Mutating a nanobody against Pseudomonas valyl-tRNA synthetase

The target was valyl-tRNA synthetase from Pseudomonas: MKIKMASVVLAGASLITCTNAWSWYMKGETVRFSAQEWSYCKAGATDAAAIMYSRQMGTPLEYPYDAYTDTHKKMRAKFIEMAEGYPIESTKEKKMEVAEKFTADMQRGCLMYLKAVQPESFAE

The starting nanobody, numbered sequentially along its chain, was: EVQLVESGGGLVQPGGSLRLSCAASGFSFSYYVMSWVRQAPGKGLEWVATISPDGSYEDYVDSVKGRFTISRDNAKKSLYLQMNSLRAEDTAVYYCAADSLLRLYNPSAHSYRGQGTLVTVSS

Co-folded model of the target and the binder:
Amino acid sequence: MKIKMASVVLAGASLITCTNAWSWYMKGETVRFSAQEWSYCKAGATDAAAIMYSRQMGTPLEYPYDAYTDTHKKMRAKFIEMAEGYPIESTKEKKMEVAEKFTADMQRGCLMYLKAVQPESFAE
Amino acid sequence: EVQLVESGGGLVQPGGSLRLSCAASGFSFSYYVMSWVRQAPGKGLEWVATISPDGSYEDYVDSVKGRFTISRDNAKKSLYLQMNSLRAEDTAVYYCAADSLLRLYNPSAHSYRGQGTLVTVSS
């Protein structure tokens, strides 16, 4: 499953070409993300947590912070759509576990998308 | 039942090395951001290092950068801290911790911390 992060880059980065400051690098055979990439996808993961918590608990969806960017809102819309692929669990413990899983899955998906669209950095 | 069990602490001379381990059980380890925190005698808790669920991001407090390495093995549900070039100021009880973004929405959502393992750096 792919997150369309090209719109993130186009909406935000058309003023600034994506520079090495946003770019992942390799340490041996493992990928390492920059602090900027991690922070960006952590913001999305916070939204993913809100989305799945609301779905599992049946509570109103509220975000702990709300940044006004088209890119950020497009990512939320994708996460809402993707949340439909996760079952609503029967016990509180399982509800919380699937919310943890969804949050981790969305953050990883965000990071993998950034790796796919941003150039590799040669500075560690 | 959730458990985080630290091991590998001990007495070591300055310049020496230790490797701390944390065995996790009772929760889905691979979903969690994991951290090491420490508490020196008579002081509060200090964050030491953090590693993302898949290991693709790690960060360290400045005082340990270049000397300490955090790692994890999700298949073994284990977290590690390799500590090199140890100094007297590294003397502390070291705790393994798991954290969740869900605590922003539910105060009863869990953050987990183990019992700690003592590291003493002394001549």

Every structure and outcome here came from computational prediction, not measurement.

1. The first mutation, Val33→Phe in CDR1, replaced a valine that only grazed the target's Trp38. By the model's reckoning, the variant was a far weaker binder than the start, which remained the working design. It had no reliable pose, perhaps because the ring was too bulky to fit beside the tryptophan.

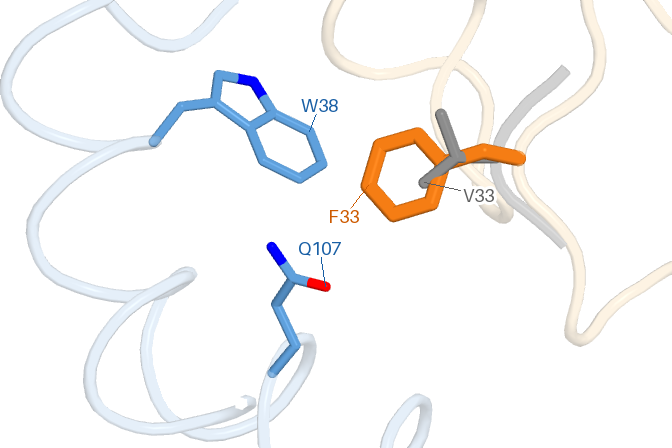
Val33→Phe beside target Trp38 and Gln107, with the old side chain gray, the new one orange and target residues blue. The close-ups each come from a single predicted structure, whose polar contacts are dashed; some don't hold up in repeat predictions, and the text doesn't count them.

2. Tyr32→Phe removed the hydroxyl from a CDR1 ring resting on target Glu100. Predicted binding improved, and this became the working design. Phe32 kept that contact, and the binder's Leu101 gained one with target Thr103. The ring apparently sufficed for packing, and the hydroxyl may have been costly to bury.

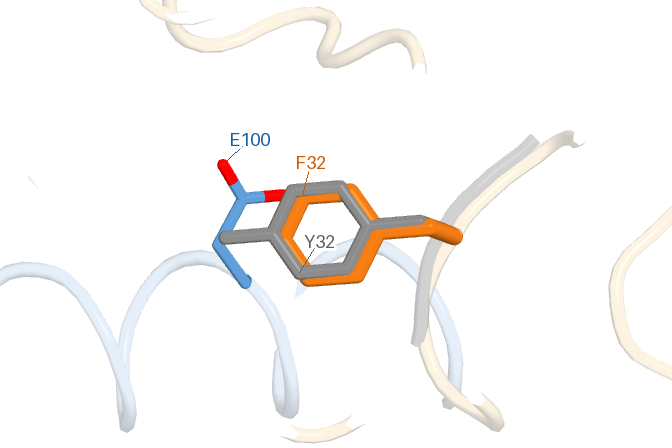
Tyr32→Phe beside target Glu100.

3. Tyr57→Glu put an acid in place of the CDR2 ring lying across target Ser34, Ala35 and Trp38. With this mutation, the binder was expected to fall far short of the working design. No convincing complex emerged, probably because a carboxylate covers alanine and tryptophan poorly.

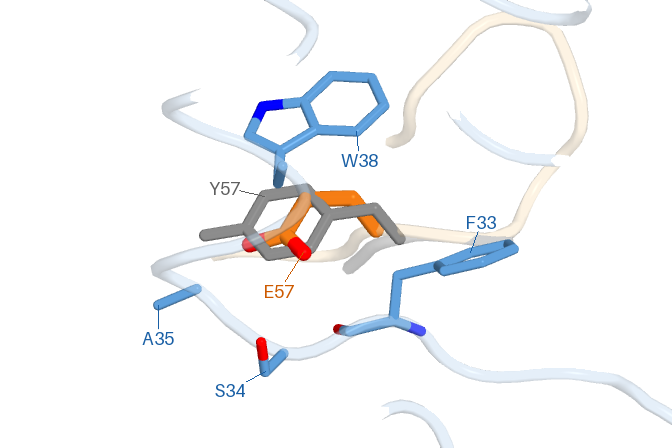
Tyr57→Glu with target Phe33, Ser34, Ala35 and Trp38.

4. Ser100→His changed a CDR3 serine that hydrogen-bonded to the target's Glu100. The mutation was predicted to strongly disfavor complex formation. The binder could not be placed with confidence, suggesting that an imidazole did not fit where the small hydroxyl had.

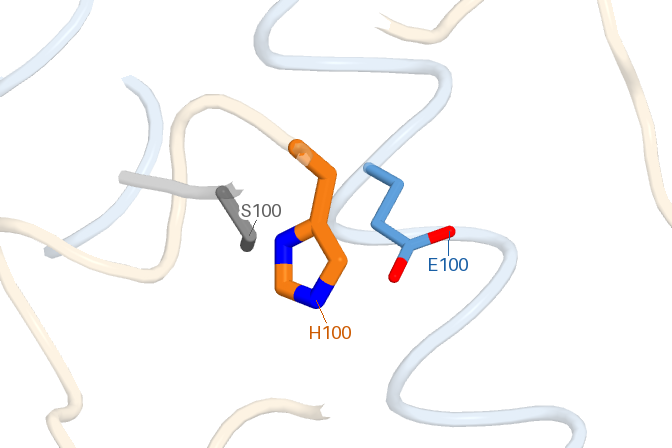
Ser100→His beside target Glu100.

5. Tyr105→Leu exchanged the CDR3 ring against target Ala49, Ala50 and Tyr53 for a branched aliphatic group. The model made this a much looser binder than the working design. Its pose was uncertain, and hydrophobicity alone seemed insufficient on this helical surface without the ring's reach and flat face.

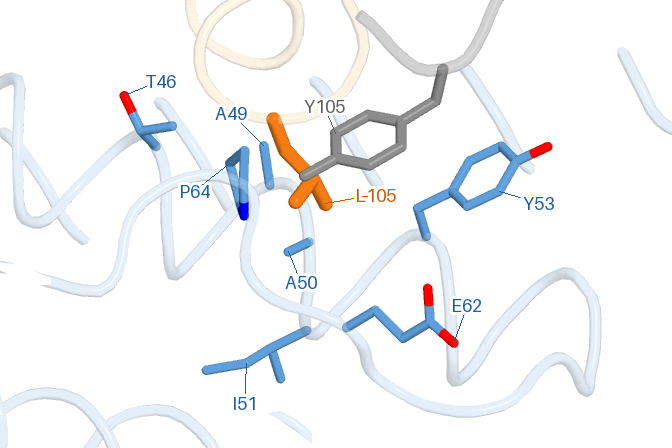
Tyr105→Leu, laid onto the earlier pose, with target Ala49, Ala50 and Tyr53.

6. Ser52→Met lengthened a small CDR2 residue that sat against target Trp38. The variant was computed to bind more weakly than the working design. Methionine touched the same tryptophan and found no further partner, so its flexible length probably brought a cost with no return.

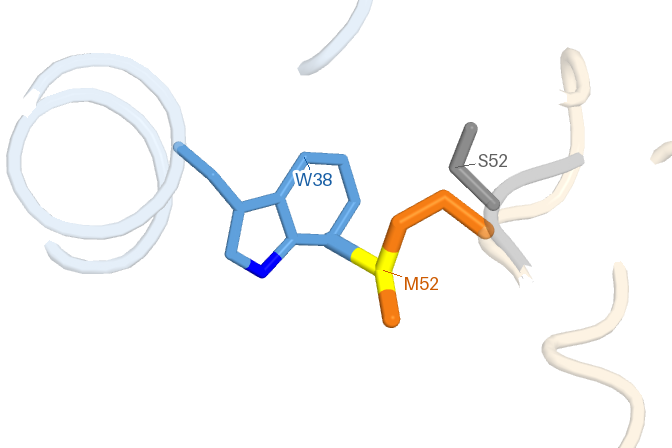
Ser52→Met beside target Trp38.

7. Leu101→Ile moved the branch point of a CDR3 side chain touching target Ala45 and Thr103. Modelled binding was severely impaired. Isoleucine kept target Thr103 but traded Ala45 for Glu100 and Ala104. Leucine may have mattered because it bridged two helical stretches of the target, whereas its isomer reached only one.

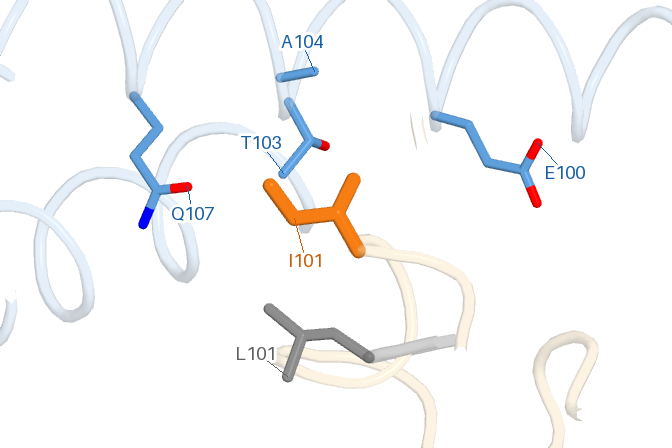
Leu101→Ile, with the old binder laid onto the new pose, near target Glu100, Thr103 and Ala104.

8. Val33→Ile added one carbon to a valine that, in the working design, leaned on target Trp38. Carrying it, the binder was expected to underperform that design. Ile33 held no stable target contact, and the binder's Leu101 lost target Thr103. Together with step 1, this suggested little room for anything larger than valine.

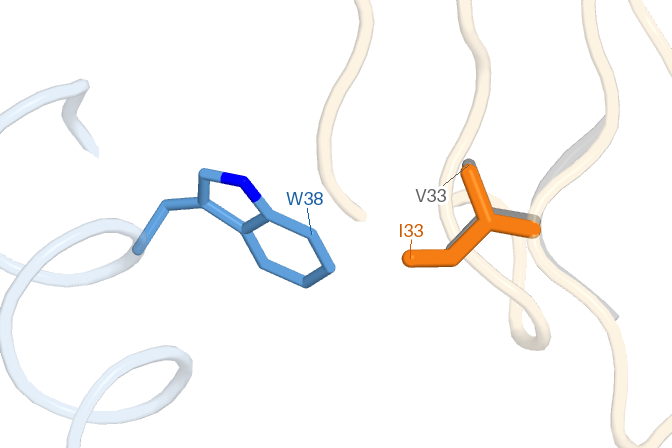
Val33→Ile beside target Trp38.

9. Ser56→Ile altered a CDR2 serine that touched target Val31 and Phe33 and shared a main-chain hydrogen bond with the latter. In the prediction, the mutation heavily disfavored association. No dependable pose was found; a bulky β-branched side chain may have kept the two backbones from pairing.

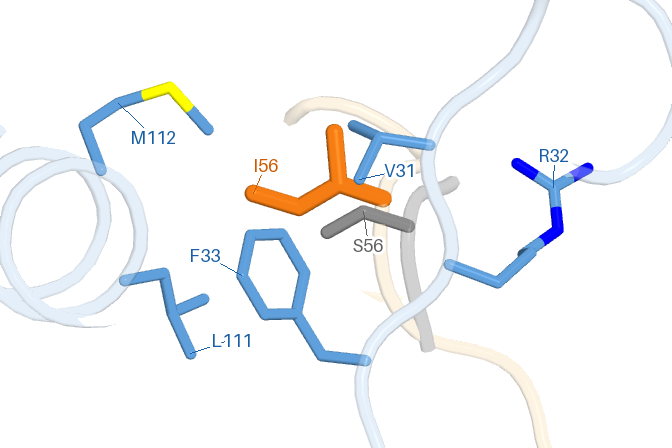
Ser56→Ile with target Val31, Arg32 and Phe33.

10. Tyr105→Arg substituted a long cation for the ring on target Ala49, Ala50 and Tyr53. The result was a predicted looser binder than the working design. Arginine kept both alanines and reached target Pro64 but lost Tyr53, while the binder's Leu104 picked up target Ala45. Its long stem and flat guanidinium probably mimicked the ring only in part.

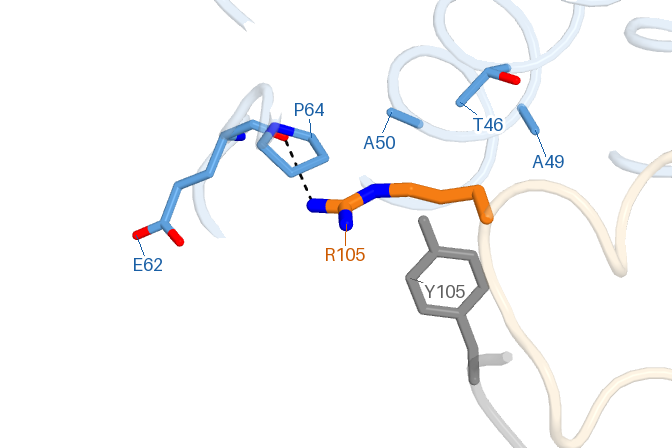
Tyr105→Arg, with the old binder laid onto the new pose, near target Ala49, Ala50 and Pro64.

11. Phe32→Ser took away the CDR1 ring lying on target Glu100. The model judged this variant a weaker binder than the working design. Serine made no lasting contact with the target, supporting the idea that the ring was the useful part here.

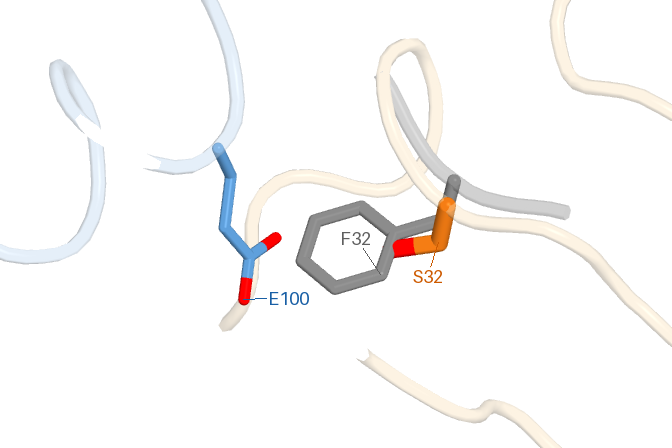
Phe32→Ser beside target Glu100.

12. Tyr57→His swapped the ring covering target Ser34, Ala35 and Trp38 for a smaller, more polar one. Computed binding was impaired. Histidine retained Ala35 and Trp38 and hydrogen-bonded to the backbone of target Phe33, but let go of Ser34. The new bond apparently did not repay the lost packing.

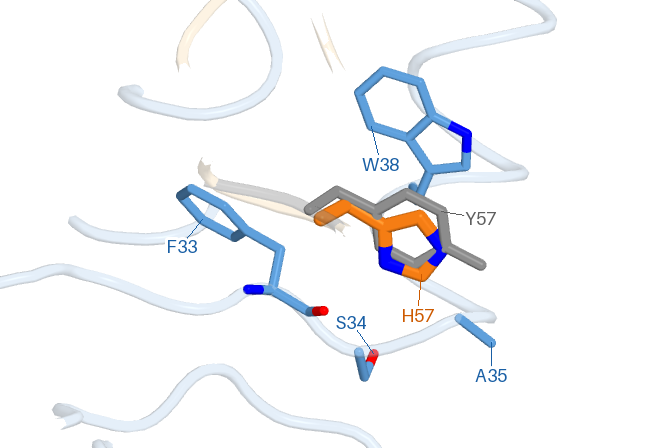
Tyr57→His with target Phe33, Ser34, Ala35 and Trp38.

13. Tyr105→Asp placed a short acid where the tyrosine met target Ala49, Ala50 and Tyr53. With aspartate there, the binder was predicted to trail the working design badly. It settled into no clear pose, plausibly because it had lost the ring's reach and brought charge to a largely nonpolar patch.

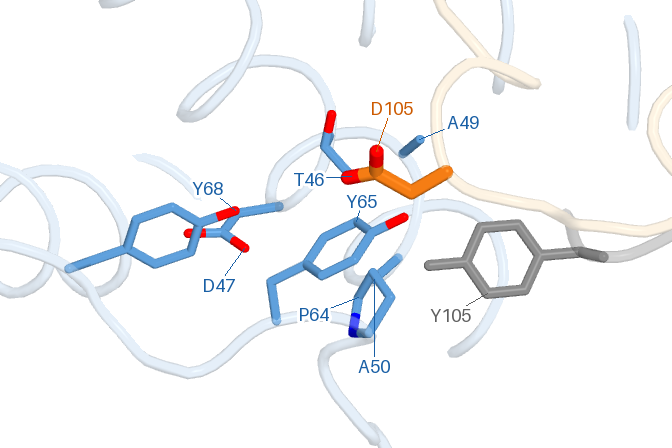
Tyr105→Asp, laid onto the earlier pose, with target Asp47, Ala49, Ala50 and Pro64.

14. Tyr57→Val replaced the ring over target Ser34, Ala35 and Trp38 with a compact hydrophobe. Complex formation was computed to be far less favorable. The model gave no trustworthy arrangement. Since histidine had been less damaging than valine or glutamate, this site seemed to prefer an aromatic ring.

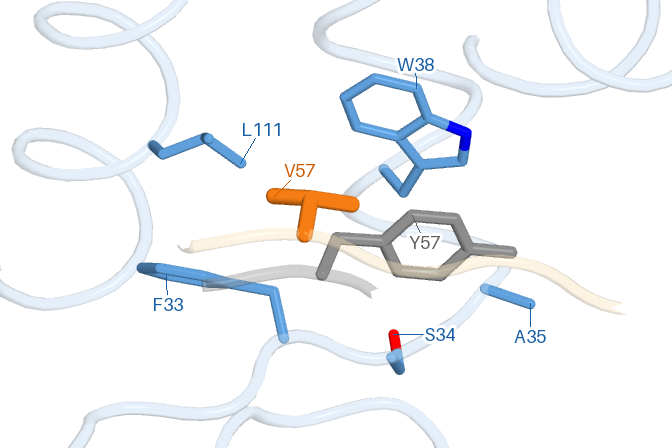
Tyr57→Val with target Ser34, Ala35 and Trp38.

15. Leu102→Arg changed a CDR3 leucine nestled among target Ala49, Met96, Ala99 and Glu100. The prediction was for a far looser binder than the working design. No binding mode stood out. Despite the nearby glutamate, this mostly nonpolar pocket probably could not house a long, charged group.

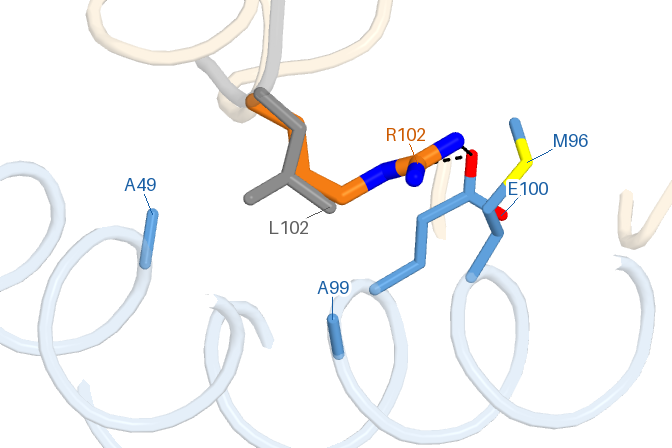
Leu102→Arg with target Ala49, Met96, Ala99 and Glu100.

16. Tyr31→Lys replaced a CDR1 ring lying along target Glu100 and Lys101. By the model's estimate, the variant bound much more weakly than the working design. Its placement was unresolved; lost ring packing and repulsion from the target's lysine may both have contributed.

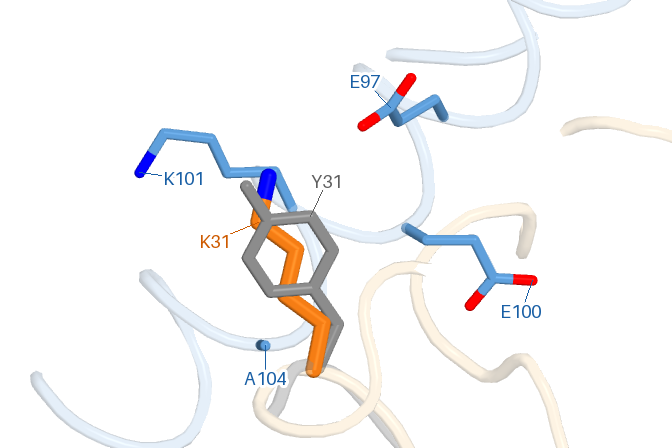
Tyr31→Lys, laid onto the earlier pose, with target Glu97, Glu100, Lys101 and Ala104.

17. Asn106→Leu put a similarly sized hydrophobe in place of a CDR3 amide that merely brushed target Lys92. Modelled binding improved, and the variant, still carrying Phe32, became the working design. Leu106 lay against target Tyr53 and Met96, and the binder's Leu104 gained target Ala45. Leucine probably extended the nonpolar surface formed by the binder's Leu102 and Tyr105.

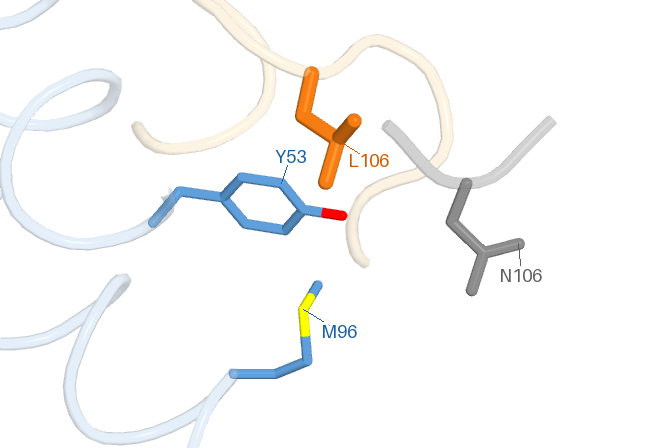
Asn106→Leu, with the old binder laid onto the new pose, near target Tyr53 and Met96.

18. Leu102→Asn introduced an amide where leucine sat among target Ala49, Met96, Ala99 and Glu100. The mutation was predicted to work strongly against complex formation. It yielded no well-defined pose. Asparagine is close to leucine in size, so polarity was the likelier problem, as it may also have been for arginine.

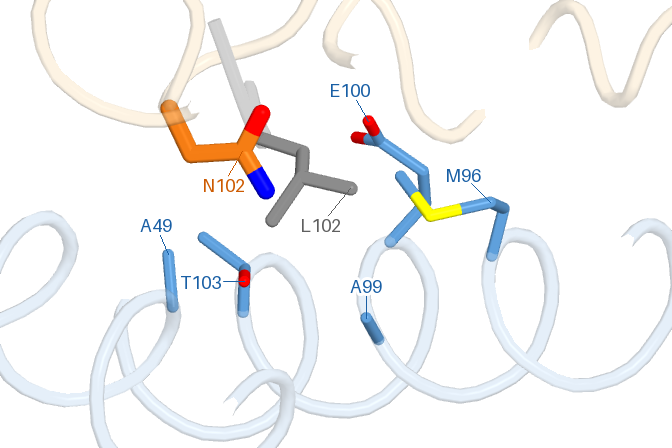
Leu102→Asn with target Ala49, Met96, Ala99 and Glu100.

The best design overall was Tyr32→Phe/Asn106→Leu, predicted to bind far better than the start, although its interface was modelled with only moderate confidence.

Its sequence was: EVQLVESGGGLVQPGGSLRLSCAASGFSFSYFVMSWVRQAPGKGLEWVATISPDGSYEDYVDSVKGRFTISRDNAKKSLYLQMNSLRAEDTAVYYCAADSLLRLYLPSAHSYRGQGTLVTVSS

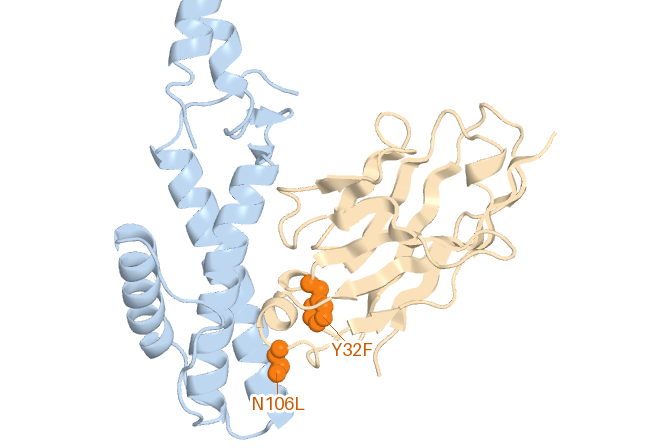
The final complex, with the target pale blue, the binder pale orange and the side chains from Tyr32→Phe/Asn106→Leu as orange spheres.

Against this target, the predictions favored a largely nonpolar CDR3 face on the helices: Leu102 in the pocket around target Ala49 and Met96, Tyr105 over target Ala49, Ala50 and Tyr53, and Leu106 against target Tyr53 and Met96. Shape also appeared to matter, since even isoleucine could not stand in for the binder's Leu101. In the other loops they favored rings, with Tyr31 and Phe32 along the helix bearing target Glu100, and Tyr57 over target Trp38.

Small side chains were preferred at binder positions 33, 52, 56 and 100, where every enlargement tried lowered predicted binding. The binder's Asp54 and Glu58 formed salt bridges with target Arg108 and Arg32, respectively, though no step tested them. The predictions argued against crowding the small positions, removing the rings, or putting charge or polarity into the pocket occupied by the binder's Leu102.